Biochemist: The target is a ricin B lectin domain-containing protein from Streptomyces mangrovisoli: MYLRCATAVSAMVLGLVTVPVSSASAASAMYIENVNSGLCLAIGSASKTQGVQAIQWNCESGHAEQQWTYVTDEDTITAIKNVNSGLCLAIGNGTAGNGEKVIQWNCEASANHLEQFWIHGGSTWHWKNVDTSQCMAIGSGSKVKGVGAIQWNCEGESDGTHPEQMWVTANF

The starting design is a 68-residue minibinder: VSLKDYVAYLEKQGATIEEVAQFVLYFALAKEAGVDVEDDDSGLSIEEKVALVAKKGREELARRRAAR

Predicted structure:
């Protein structure tokens, strides 16, 4: 009797991908705070609608629309899911242009949606988009509640001179 | 072979967003470790290249976790 215990190559790759994420922990919800403004990344009105632009807003404990989880549990590269809506942060228009909106959108495992993946790296805590190579920012260094997040050319990655592009995680 | 090509392959295999995100991490780590993740000259299939990139990325992640 020969048991087919051999895993397929695809199963081996998928096994490697799933081992640390699926069972190690519930993803910890976190806030994403803009260094310049001290305000938190949020989806206004607790919207669950695809295409709604993320904004900066007062950091408020217990507000799921300001809470985010990573789909990976420990590293600098992930998709970022809104706790309230279950939608992922993405660039609204897939072109690599300054000022394009950061929105929430359906989380999709698709080669056509690499704009849903972000790199949080370096000593200055930029969120760089995998598809567009641009960084999440609040334009004009605004400290105003309700101002929308956009992508922009990454600036200050080595010296911290652009705190409007710098984001820290926080628990409240 | 581009990151887009790798993700297209994974999509065809039914990968979840979590699985794709994990591979994107491994791709980036392997590339930073000096692996030619976009090499077209090796004669490997896309399936074999995915496995190699994932292996190298996982090894690099382990090294970073051990290094303090």
């Amino acid at each position: 009797m020969y048991l087919r215990c051999a895993t397929a190559v695809s199963a081996m790759v998928l096994g490697l991908v799933t081992v640390p994420v699926s069972s190690a922990s519930a993803a910890s919800a976190m806030y994403i705070e803009n260094v310049n403004s001290g305000l938190c990344l949020a989806i206004g009105s607790a919207s669950k609608t695809q295409g709604v632009q993320a904004i900066q807003w007062n950091c408020e404990s217990g507000h799921a629309e300001q809470q985010w989880t990573y789909v990976t549990d420990e590293d600098t590269i992930t998709a970022i899911k809104n706790v309230n809506s279950g939608l992922c942060l993405a660039i609204g228009n897939g072109t690599a242009g300054n000022g394009e909106k950061v929105i929430q959108w359906n989380c999709e495992a698709s080669a056509n949606h690499l704009e849903q993946f972000w790199i949080h790296g370096g000593s200055t805590w930029h969120w760089k988009n995998v598809d567009t190579s641009q960084c999440m920012a609040i334009g004009s260094g605004s400290k105003v509640k309700g101002v929308g997040a956009i992508q922009w050319n990454c600036e200050g990655e080595s010296d911290g001179t652009h705190p409007e592009q710098m984001w820290v995680t926080a628990n409240f | 072979v581009s990151l887009k090509d790798y993700v297209a392959y994974l999509e065809k295999q039914g990968a979840t967003i979590e699985e794709v995100a994990q591979f994107v991490l491994y791709f980036a780590l392997a590339k930073e470790a000096g692996v030619d993740v976009e090499d077209d000259d090796s004669g490997l299939s896309i399936e074999e290249k995915v496995a190699l990139v994932a292996k190298k990325g996982r090894e690099e992640l382990a090294r970073r976790r051990a290094a303090r």

How does it sit on the target?

Structural biologist: All structures and binding outcomes here are computed, not measured in the lab. The binder's first helix lies against target Ser110, Ala111 and Leu114. Its second gathers Ile17, Val20 and Ala21 around target Phe117, and its third reaches target Leu16 and Glu74. Each mutant is made from, and compared with, the best so far, the working design.

Biochemist: Binder Ile17 rests on target Ala79, Cys107 and Phe117, while Glu47 in helix 3 grazes target Val9. What is the expected outcome of I17T/E47V?

Structural biologist: Probably greatly diminished binding, with no reliable pose. Smaller, polar threonine may suit that hydrophobic patch poorly, though either change could be responsible.

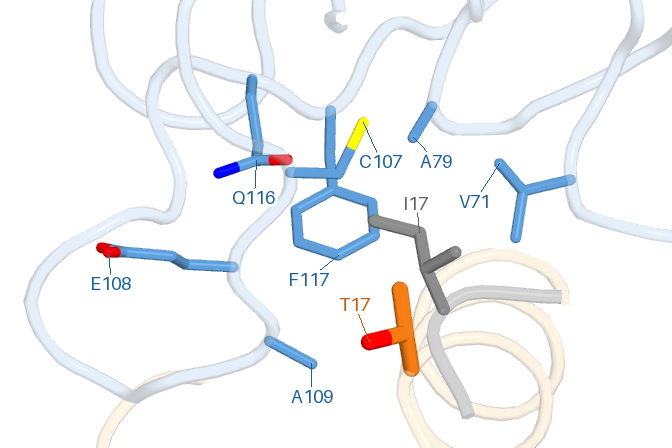
I17T, with the old side chain gray, the new one orange, and target residues including Ala79, Cys107 and Phe117 blue. Throughout, dashed lines are the polar contacts of just the one model drawn; the description keeps to bonds found in a majority of the models.

Biochemist: Does K4E/E47H weaken the interaction? Besides Glu47, it replaces binder Lys4, which touches target Ala111 from helix 1.

Structural biologist: Yes, it is predicted to weaken it. The binder's placement becomes uncertain, so contacts cannot tell us whether the charge reversal matters.

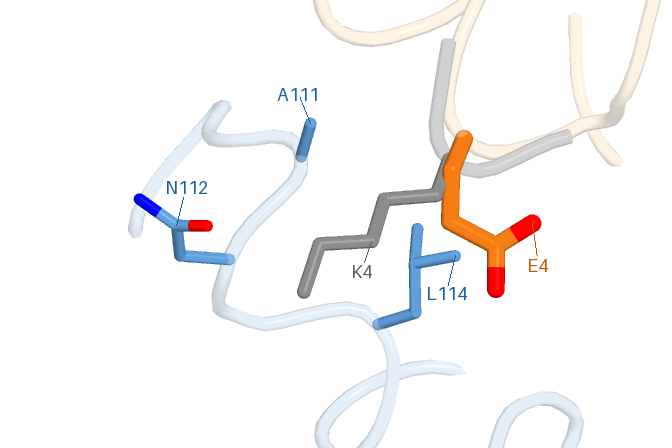
K4E beside target Ala111, Asn112 and Leu114.

Biochemist: Binder Val20 meets target Ala109 and Phe117, and Val50 in helix 3 brushes target Val13. Is V20I/V50A a downgrade?

Structural biologist: Yes, a predicted downgrade, without a dependable pose. Isoleucine might crowd the interface, or alanine might loosen the binder's own packing.

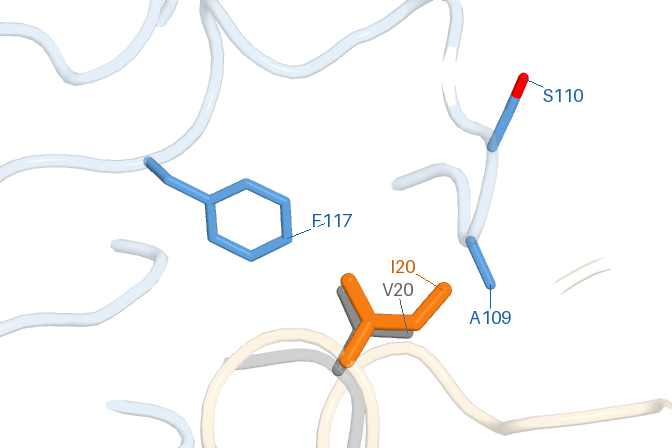
V20I beside target Ala109, Ser110 and Phe117.

Biochemist: Binder Leu3 lies on target Leu114, and Arg65 forms a salt bridge with target Glu74. Does L3Q/E47W/R65M, which also replaces Glu47, hold on as well as before?

Structural biologist: No, it is expected to hold far less well, and no clear arrangement emerges. Giving up both a hydrophobic contact and a charge pair could explain that.

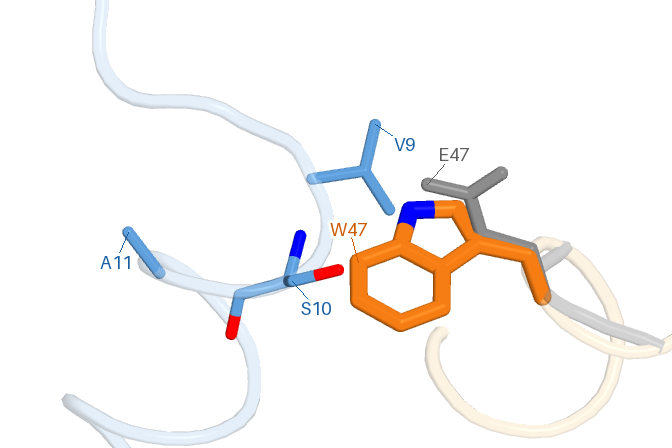
E47W, laid onto the earlier design's pose, near target Val9, Ser10 and Ala11.

Biochemist: How does K4W/R65V change affinity? It replaces the binder's partners for target Ala111 and Glu74.

Structural biologist: Predicted affinity falls sharply, leaving the pose unresolved. Valine cannot keep the salt bridge, and tryptophan may be too bulky beside the target loop.

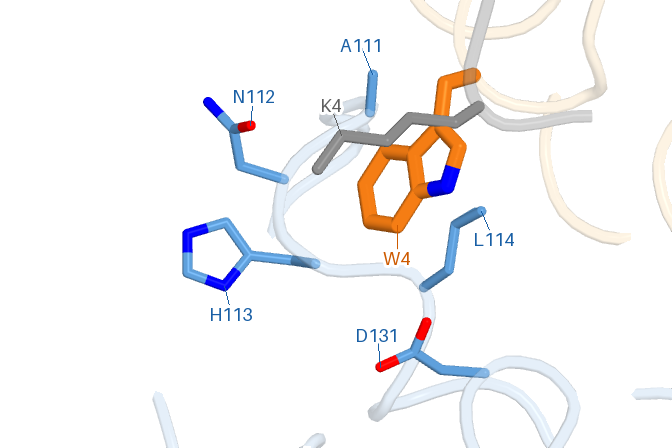
K4W near target Ala111, Leu114 and Asp131.

Biochemist: Does I17F/V24I do anything to binding? Binder Ile17 still sits on target Ala79, Cys107 and Phe117, and Val24, along the same helix, on target Ile77 and Val130.

Structural biologist: Yes, it strengthens predicted binding and becomes the working design. Phe17 keeps those partners and adds target Lys81, Cys88, Glu108, Ala109 and Gln116. The pose shifts: Ile24 meets target Phe117, and the backbone of binder Ala21 hydrogen-bonds to target Thr78. The aromatic ring plausibly fills its pocket more fully, although Ile24 may share the credit.

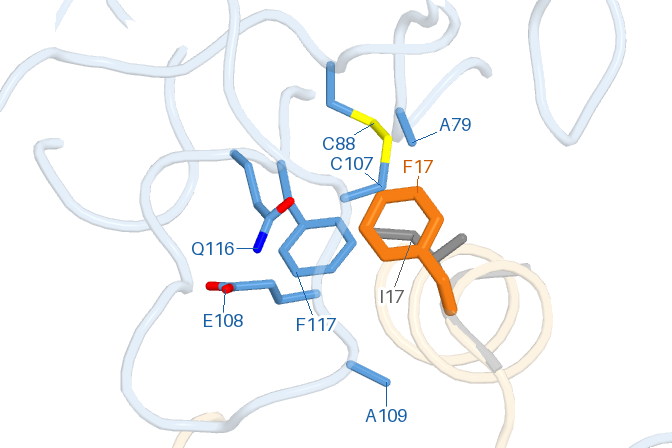
I17F among target Ala79, Cys88, Cys107 and Phe117.

Biochemist: Now binder Leu3 skims target Leu114 and Val130. In helix 2, Leu25 contacts target Thr72, Thr76 and Thr78, and Ala28 meets target Ile119. What should we expect from L3F/L25F/A28S?

Structural biologist: Much weaker predicted binding, with no trustworthy pose. The rings may not fit, or serine may be too polar for target Ile119.

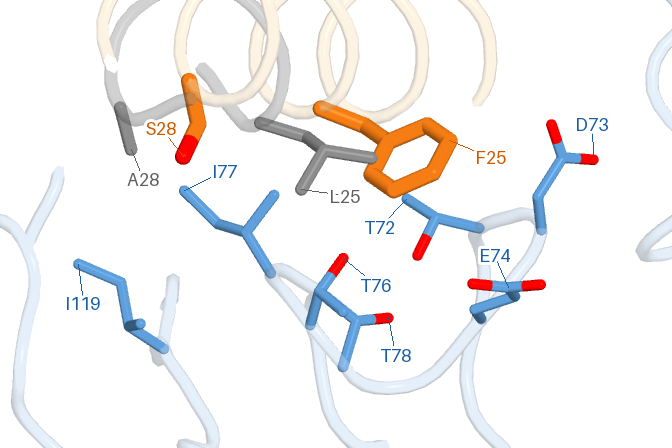
L25F/A28S near target Thr72, Thr76, Thr78 and Ile119.

Biochemist: Does L25E/S42D weaken the interaction? Binder Leu25 faces those threonines, while Ser42, in a loop, has no lasting target contact.

Structural biologist: No, the modelled interaction is essentially unaffected, so the working design stays. The binder shifts, bringing Ile24 and Ala28 onto target Ile77. That may offset placing Glu25 near the like charge of target Asp73 and losing the bond to target Thr78.

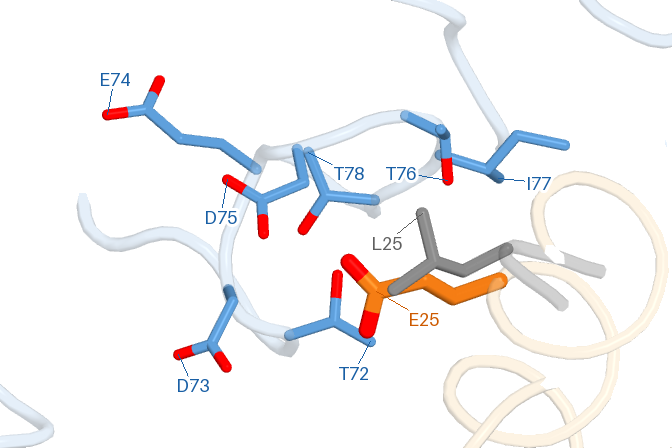
L25E near target Thr72, Asp73 and Thr76.

Biochemist: In helix 2, binder Glu18 touches target Val71 and pairs with target Lys81, while Glu19 has no steady partner. Is E18M/E19D a step down?

Structural biologist: Yes, a predicted step down. Met18 keeps the Val71 contact, but the pose moves and Phe17 loses target Lys81. Removing the salt bridge is a likely cause, though aspartate also favors helices less than glutamate does.

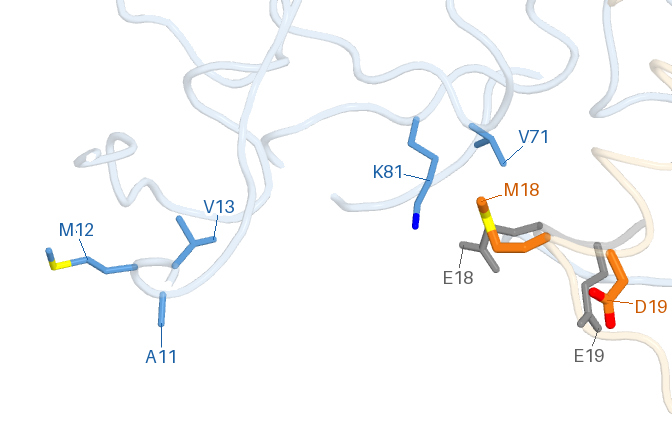
E18M/E19D with target Met12, Val71 and Lys81.

Biochemist: Binder Ser2 sits in a loop off the interface, Gln22 in helix 2 touches target Val19, and Leu25 still faces the threonines. Does S2T/Q22L/L25E hold on as well?

Structural biologist: Yes, and even better in the prediction, making it the working design. In an adjusted pose, Leu22 rests on target Thr72, Glu25 hydrogen-bonds to the backbone of target Thr76, and Lys4 to that of target Ala111. Since L25E also appeared in a neutral mutant, any benefit from it may depend on neighbors such as Leu22.

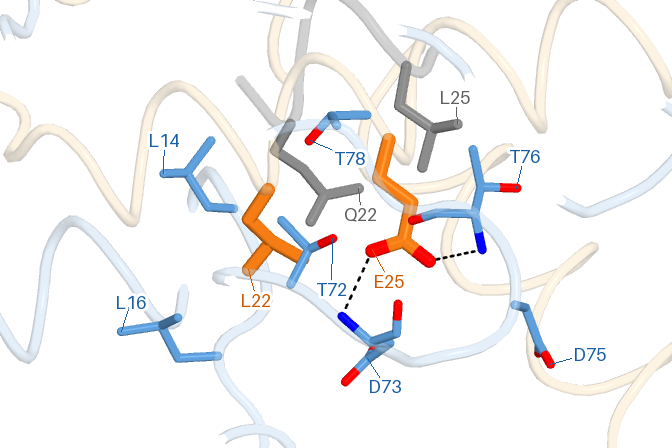
Q22L/L25E near target Thr72, Asp73 and Thr76.

Biochemist: With binder Phe17 in its pocket and Leu22 on target Thr72, how does F17Y/L22I change affinity?

Structural biologist: It lowers predicted affinity. Tyr17 hydrogen-bonds to the backbone of target Gln116 and Ile22 moves to target Val71, but binder Lys4 and Glu25 lose their bonds to the target backbone. Accommodating the hydroxyl or isoleucine's branching may cost more than the new bond repays.

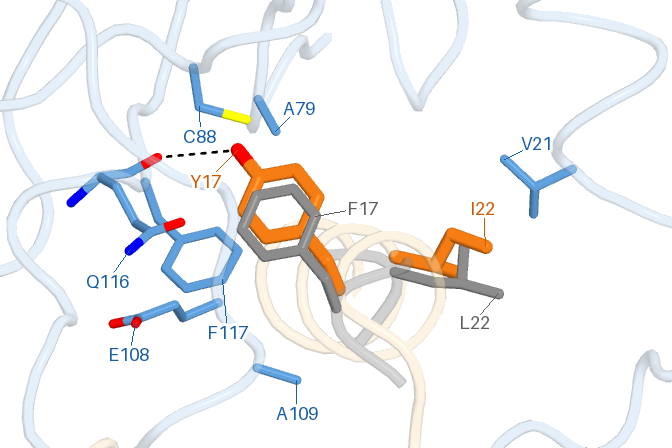
F17Y/L22I with target Ala79, Gln116 and Phe117.

Biochemist: Binder Val7 in helix 1 nestles against target Ala111 and Leu114, and Leu29 in helix 2 just reaches target Thr76. Does V7I/L29R affect binding at all?

Structural biologist: Yes, computed binding weakens greatly. Ile7 keeps only target Ala111, Arg29 grazes target Ile77 and Ile119, and the same two backbone bonds disappear. Larger side chains may nudge the helices out of position.

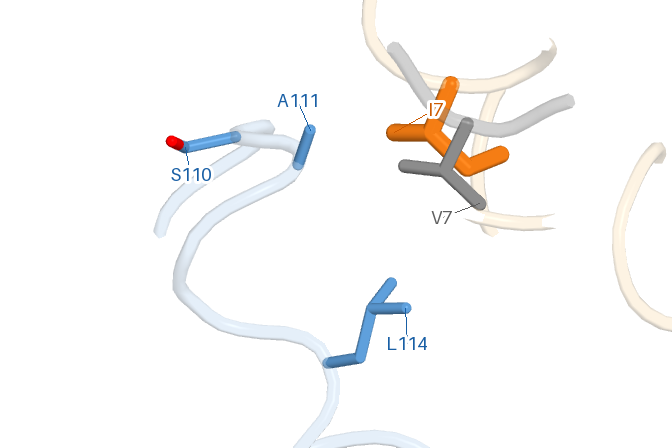
V7I beside target Ser110, Ala111 and Leu114.

Biochemist: In helix 1, binder Leu3 now contacts target Val130, and Ala8 lightly touches target Ala111. What is expected of L3V/A8L?

Structural biologist: Probably a large loss of binding. Val3 hardly reaches the target, Leu8 presses on target Ala111, and both backbone bonds go again. Moving bulk along the helix may spoil its fit.

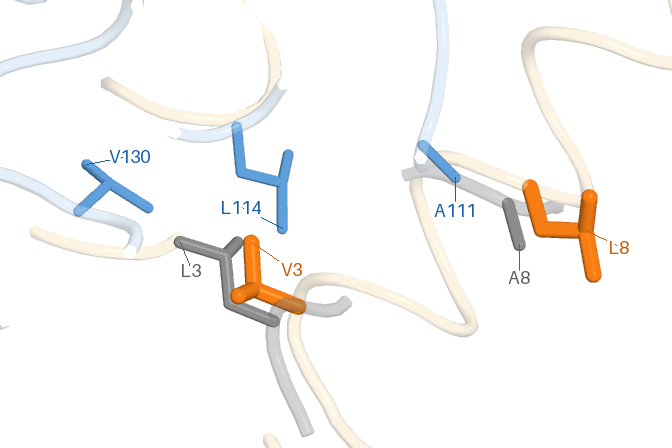
L3V/A8L with target Ala111, Leu114 and Val130.

Biochemist: Binder Glu19 now hydrogen-bonds to target Ser10, Leu29 brushes target Thr76, and Arg58 in helix 3 meets target Gly15. Does E19Y/L29F/R58Y weaken the interaction?

Structural biologist: Yes, severely, by prediction. Tyr19 finds target Leu14 and Val21, Phe29 finds target Glu74 and Thr76, and Tyr58 has no stable partner. The shifted binder loses hydrogen bonds from Lys4 and Ala21, which the new packing apparently cannot replace.

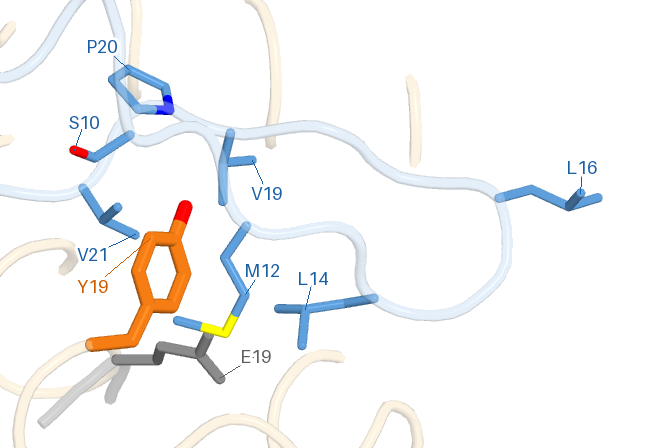
E19Y near target Ser10, Leu14 and Val21.

Biochemist: Binder Lys4 bonds to target Ala111, Ala21 sits against target Val71 and Phe117, and Leu22 against target Thr72. Should K4H/A21V/L22I count as a downgrade?

Structural biologist: Yes, a large predicted one. His4 touches Ala111 without the bond, Val21 adds packing against target Thr72 and Thr78, and Ile22 only skims Thr72. Binder Glu18 loses its salt bridge. Valine may wedge the helix away, though its effect is not isolated.

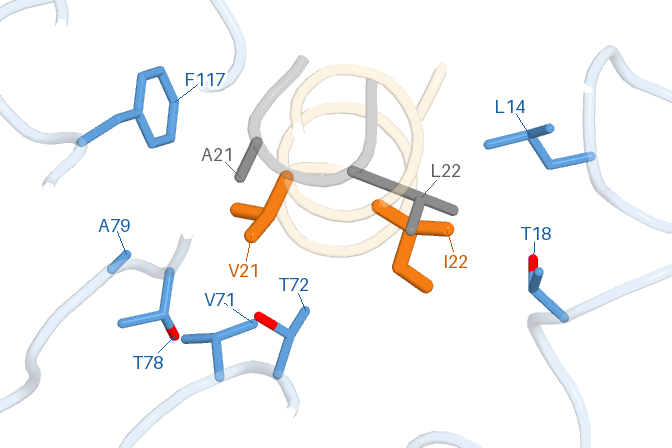
A21V/L22I near target Val71, Thr72, Thr78 and Phe117.

Biochemist: Binder Ala15, in a loop, grazes target Ala109, and Ile24 lies on target Thr78 and Phe117. Does A15I/I24F hold on as well as before?

Structural biologist: No, its modelled hold is far weaker. Ile15 brushes target Val9 and Leu14, and Phe24 meets target Ile77, Leu114 and Phe117. The pose shifts and, although Lys4 gains a salt bridge to target Asp131, Phe17 loses target Lys81 and Gln116. Extra bulk may partly unseat that ring.

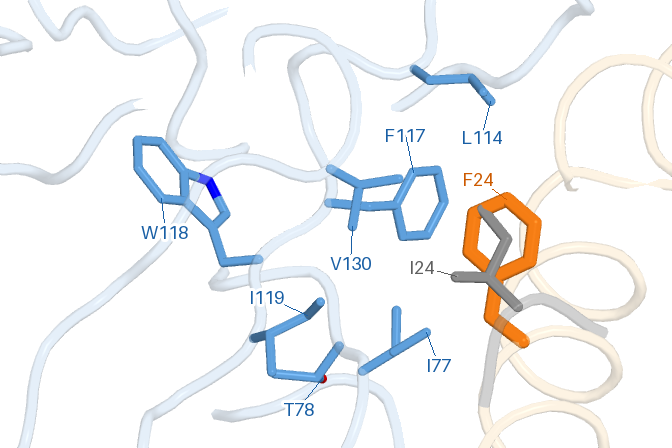
I24F among target Ile77, Leu114 and Phe117.

Biochemist: Which design is best overall?

Structural biologist: The one carrying S2T/I17F/Q22L/V24I/L25E, with a confidently modelled interface and far better predicted binding than the start: VTLKDYVAYLEKQGATFEEVALFIEYFALAKEAGVDVEDDDSGLSIEEKVALVAKKGREELARRRAAR

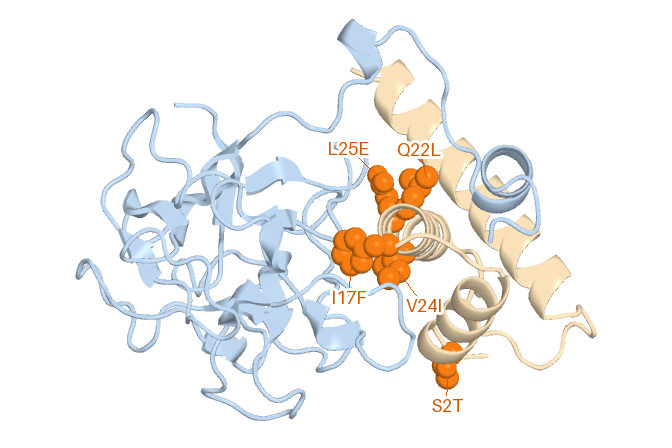
The final complex, with the target pale blue, the binder pale orange, and side chains that differ from the start as orange spheres.

Biochemist: So what does this target want from a binder?

Structural biologist: The predictions favor an interface carried by helix 2, with phenylalanine at binder position 17 in the pocket lined by target Ala79, Cys88, Cys107 and Phe117. Around it, they favor Glu18 to pair with target Lys81, compact Val20 and Ala21, medium-sized hydrophobic Leu22 and Ile24, and Glu25 where it can reach the backbone of target Thr76. Helix 1 adds hydrophobic packing through Leu3 and Val7, and a hydrogen bond through Lys4.

Because the changes came in groups, these individual preferences are inferences. The predictions disfavor mutants that put a hydroxyl at binder position 17, add aromatic bulk at 24 or 25, or give up the salt bridge and backbone hydrogen bonds, even when they gain contacts elsewhere.